Interviewer: The starting design is a nanobody against the bacterial 1,6-anhydro-N-acetylmuramyl-L-alanine amidase AmpD.

Target: MTESHFRIENGYLCGVEFCHSPNQDERPKNTSPRLIVIHSISLPPGEFGGSGVRRLFMNELDFNEHPFYSQIKGLKVSSHFFIDRHGEIIQFVSCLKRGWHAGESTWRGEPNCNNYSIGIELEGTETGIFEVDQYASLKKLCVALVDCYPIEAALGHSHIAIPKGRKQDPGANFDWSELSSLGGIDTPR

Starting nanobody: DVQLVESGGGLVQPGGSLRLSCAASGFTFKYYNMGWFRQAPGKEREFIGAINKSGGSTFYAVSVKGRFTISRDNSKNTLYLQMNSLRPEDTAVYYCAAFTDFDSEFDDYYYWGQGTLVTVSS

How does it sit?

Designer: Its CDR3 loop does most of the work. Numbering each chain sequentially, binder Phe102 nestles among target Ile41, Leu43, Leu56, Phe68, Leu75 and Val77, while binder Asp103 and Glu105 form salt bridges with target Arg166 and Arg98. CDR1 rests by target Phe68 and Gln71, and CDR2 and the framework meet the target loop from Pro163 to Gln168. Every structure and outcome here is a computed prediction, untested by experiment.

Interviewer: What does the mutation S104T do?

Designer: Binder Ser104, in CDR3, only grazes target Leu75, Lys76, Val77 and Gly103. With threonine, computed binding goes down. No reliable pose emerges, so it is only a guess that branching near the backbone fits poorly.

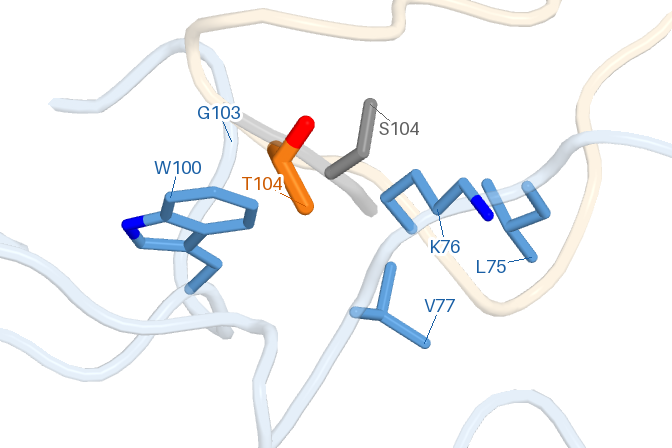
S104T, with the old side chain gray, the new one orange, and target Leu75, Lys76, Val77, Trp100 and Gly103 blue. Here and below, any dashes link polar atoms that lie close in one sampled model; the text counts only contacts that most of the models share.

Interviewer: And S104G, removing that same lightly touching side chain?

Designer: It brings a predicted gain and becomes the incumbent, the design to beat. The glycine backbone hydrogen-bonds to target Asn114 and the backbone of target Gly103, perhaps thanks to its flexibility. Binder Glu105 meanwhile loses its own bond to Asn114 and approaches the like-charged target Asp25.

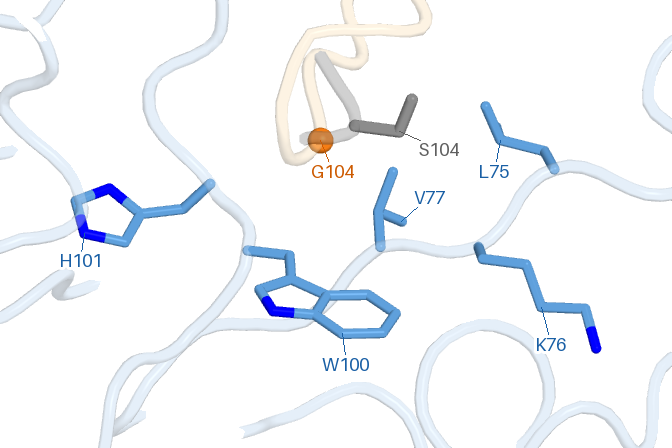
S104G beside target Leu75, Lys76, Val77, Trp100 and His101.

Interviewer: What about Y31F in CDR1?

Designer: Binder Tyr31 lies against target Pro45, His66 and Phe68. The candidate underperforms in silico and cannot be placed with confidence. Only a hydroxyl is removed, so a polar group on the ring may matter.

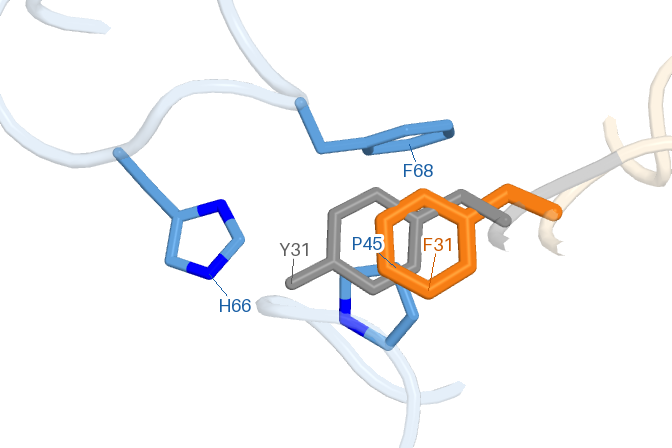
Y31F beside target Pro45, His66 and Phe68.

Interviewer: How does G104F fare?

Designer: Binder Gly104 bonds through its backbone to target Gly103 and Asn114. Phenylalanine causes a large predicted loss, with no dependable pose. There is probably too little room for a ring.

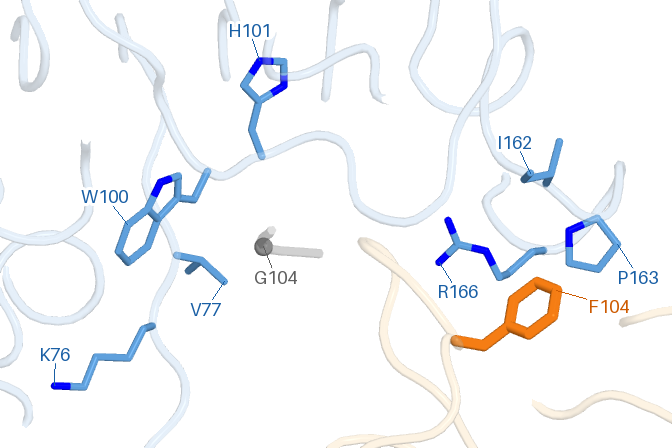
G104F laid onto the earlier design's pose, near target Lys76, Val77, Trp100, His101 and Arg166.

Interviewer: And G104N, starting from those same backbone bonds?

Designer: Computed binding is about level, so glycine stays. Asparagine bonds instead to the backbone of target Lys76, while binder Asp103 loses some packing. The new bond may compensate, which suggests size alone does not govern this position.

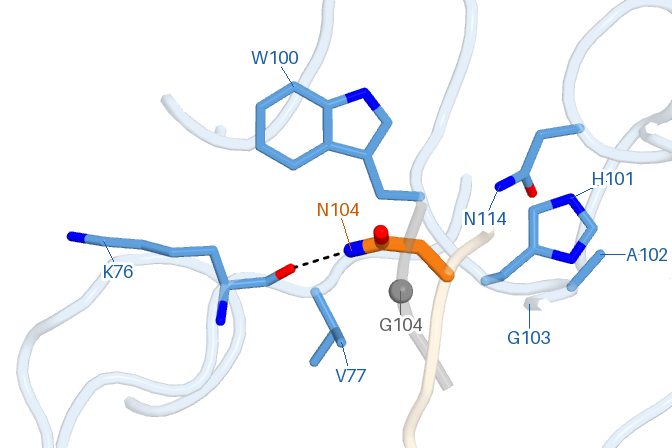
G104N among target Lys76, Val77, Trp100, Gly103 and Asn114.

Interviewer: What happens with Y31L?

Designer: It replaces the binder ring resting on target Pro45, His66 and Phe68, and is predicted to bind worse. Leucine keeps Pro45 and Phe68 but misses His66, and binder Glu105 loses packing against target Arg98. Taken with Y31F, this suggests hydrophobicity alone is insufficient.

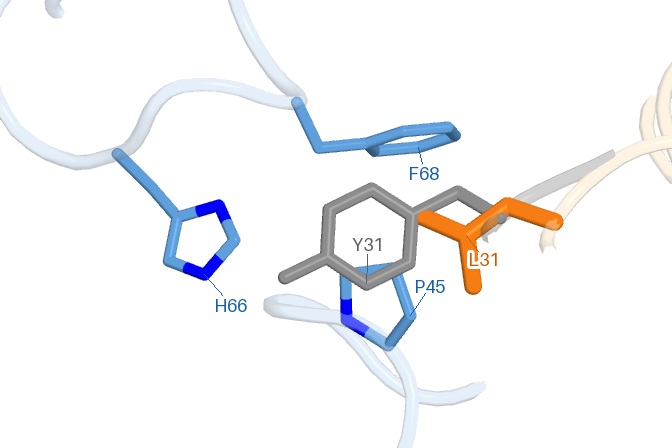
Y31L beside target Pro45, His66 and Phe68.

Interviewer: And F59Q in CDR2?

Designer: Binder Phe59 covers target Lys164 and Gly165. Computed binding goes down. Glutamine merely brushes them, and a flat ring probably suits the exposed backbone around a glycine better than a flexible polar chain does.

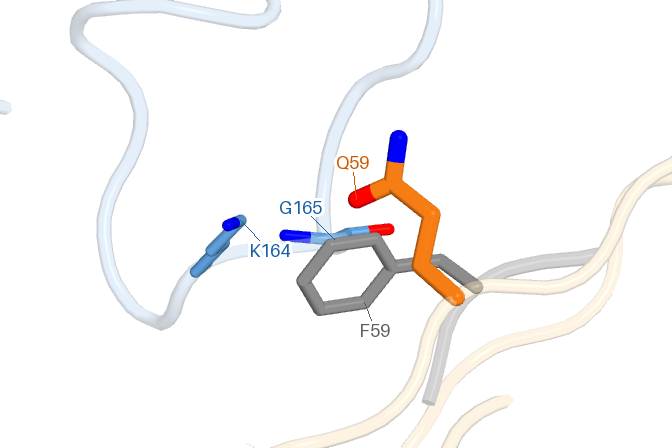
F59Q beside target Lys164 and Gly165.

Interviewer: What does T100Y do in CDR3?

Designer: The backbone of binder Thr100 hydrogen-bonds to target Lys167. This candidate is predicted to bind far worse. Its placement is uncertain, but tyrosine's bulk might dislodge the stretch carrying binder Phe102.

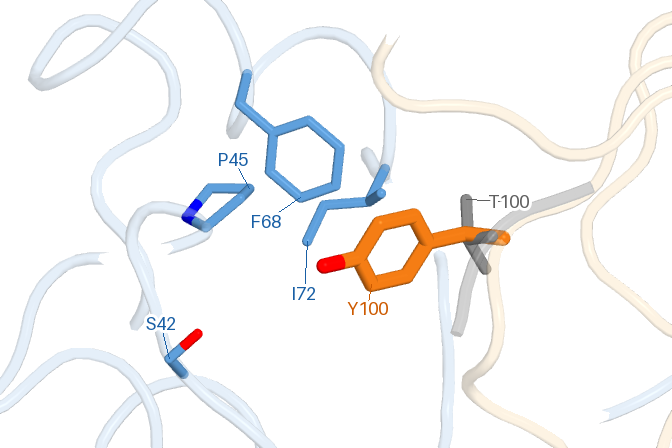
T100Y near target Ser42, Pro45, Phe68 and Ile72.

Interviewer: How about F27Q in CDR1?

Designer: Binder Phe27 hardly reaches target Gln71. The mutation gives a predicted loss. Glutamine makes no lasting target contact, and although some contacts appear elsewhere, binder Thr28 loses its hydrogen bonds to Gln71 and binder Tyr32 leaves target Phe68. Phe27 may therefore support the shape of CDR1.

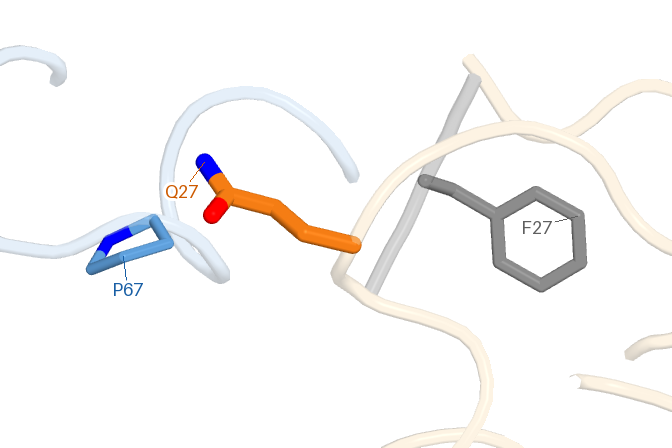
F27Q near target Pro67, with the old binder laid onto the new pose.

Interviewer: What about N52S together with F106G?

Designer: Binder Asn52, in CDR2, touches target Gln168, while Phe106, in CDR3, has no consistent target contact in the incumbent. The pair outperforms it in silico and is carried forward. Ser52 still touches Gln168, and Gly106 stays unengaged. Binder Tyr109 moves from target Ile72 and Lys73 to Arg166, so CDR3 may settle differently, but neither mutation can take the credit alone.

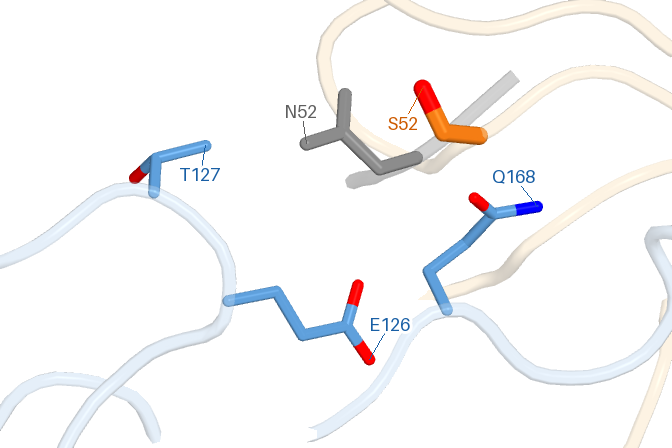
N52S near target Glu126, Thr127 and Gln168.

Interviewer: And Y31W?

Designer: The binder's tyrosine again starts against target Pro45, His66 and Phe68. Predicted binding is essentially unchanged, and tyrosine stays. Tryptophan keeps those partners and adds target Pro67 and Gln71, without evident benefit. Both residues are aromatic and carry a hydrogen-bond donor, a combination this site may prefer.

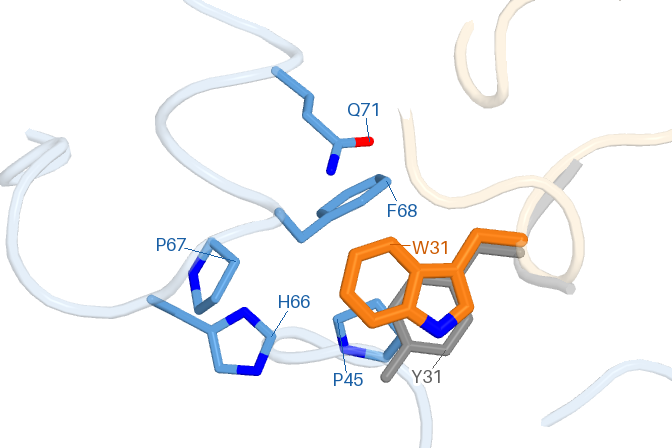
Y31W among target Pro45, His66, Pro67, Phe68 and Gln71.

Interviewer: What comes of N33W with D103W?

Designer: Binder Asn33, in CDR1, bonds to the backbone of target Arg166. Binder Asp103 pairs with that arginine's charge, hydrogen-bonds to target His157 and touches target Ala102 and Gly103. Computed binding goes down sharply, and no credible pose remains. Bulky rings probably disrupt this polar network, though the two effects cannot be separated.

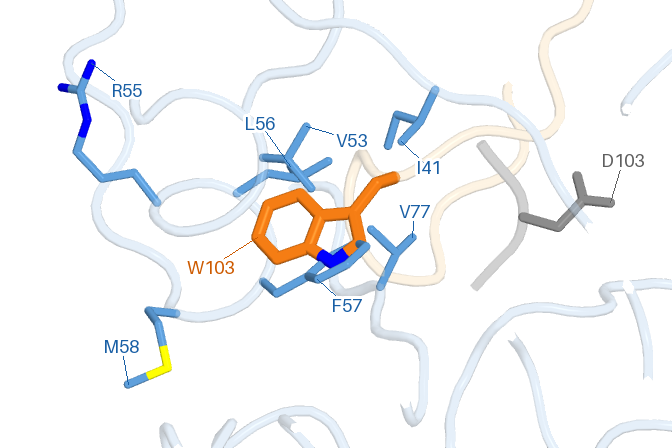
D103W laid onto the earlier design's pose, near target Ile41, Leu56, Phe57 and Val77.

Interviewer: And S52N with S54H, both in CDR2?

Designer: Binder Ser52 contacts target Gln168, and Ser54 skims target Thr127. This candidate underperforms the incumbent in silico. Asparagine keeps the Gln168 contact, histidine just reaches target Glu126 and Thr127, and binder Phe37 and Ser57 even gain contacts. These contacts do not explain the result.

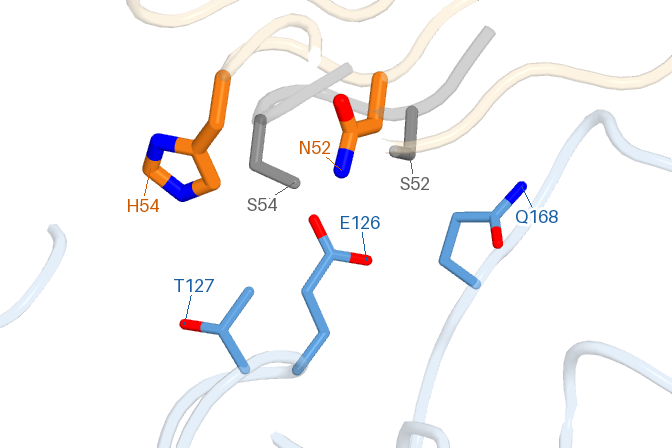
S52N and S54H near target Glu126, Thr127 and Gln168.

Interviewer: What does D101P do in CDR3?

Designer: Binder Asp101 bonds through its backbone to target Lys167, but sits near target Glu126, another negative charge. The predicted gain is large, making this the incumbent. Proline keeps the bond and rests against target Phe68, while binder Tyr109 and Tyr110 gain packing. Relief of repulsion, added nonpolar contact and a stiffer loop could all contribute.

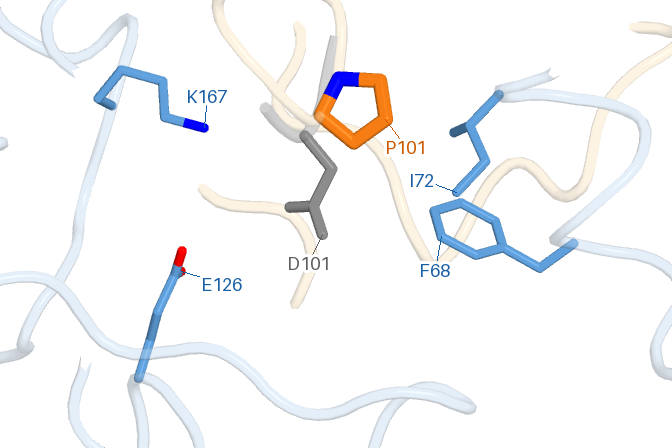
D101P among target Phe68, Ile72, Glu126 and Lys167.

Interviewer: How about N33P with F99E?

Designer: Both binder positions meet target Arg166: Asn33 bonds to its backbone, and Phe99, in CDR3, leans on it. The pair is predicted to bind far worse. Glutamate keeps contact and adds a salt bridge to Arg166, but proline loses the hydrogen bond, and binder Glu105 loses a backbone bond to target Lys76. The new charge pair apparently cannot offset the disruption, which either mutation could cause.

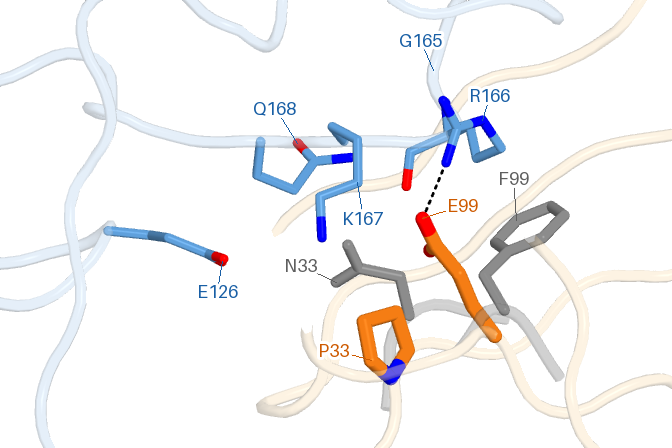
N33P and F99E near target Glu126, Gly165, Arg166, Lys167 and Gln168.

Interviewer: Which candidate ranks highest overall?

Designer: The one carrying N52S, D101P, S104G and F106G. It is predicted to bind far better than the start, with a confidently modelled interface.

Its sequence: DVQLVESGGGLVQPGGSLRLSCAASGFTFKYYNMGWFRQAPGKEREFIGAISKSGGSTFYAVSVKGRFTISRDNSKNTLYLQMNSLRPEDTAVYYCAAFTPFDGEGDDYYYWGQGTLVTVSS

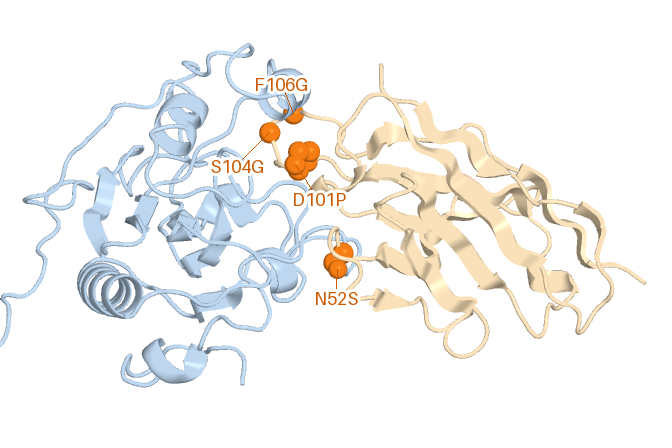
The final complex, with the target pale blue, the binder pale orange and side chains differing from the start as orange spheres.

Interviewer: So what does this target want from a binder?

Designer: The predictions favor a CDR3 that sets Phe102 in the target's hydrophobic patch, with Asp103 and Glu105 facing target Arg166 and Arg98, although those roles rest on contacts rather than isolated mutations. They favor proline over aspartate at binder position 101, near target Glu126, and glycine or asparagine at binder position 104. Ser52 and Gly106 are supported only as a pair.

Around that core, the binder does best in silico with tyrosine or tryptophan at 31, phenylalanine at 27 and 59, and Asn33 and Phe99 retained beside target Arg166. The predictions argue against large rings at binder positions 100 and 104, and against assuming that an extra contact or salt bridge makes a better design.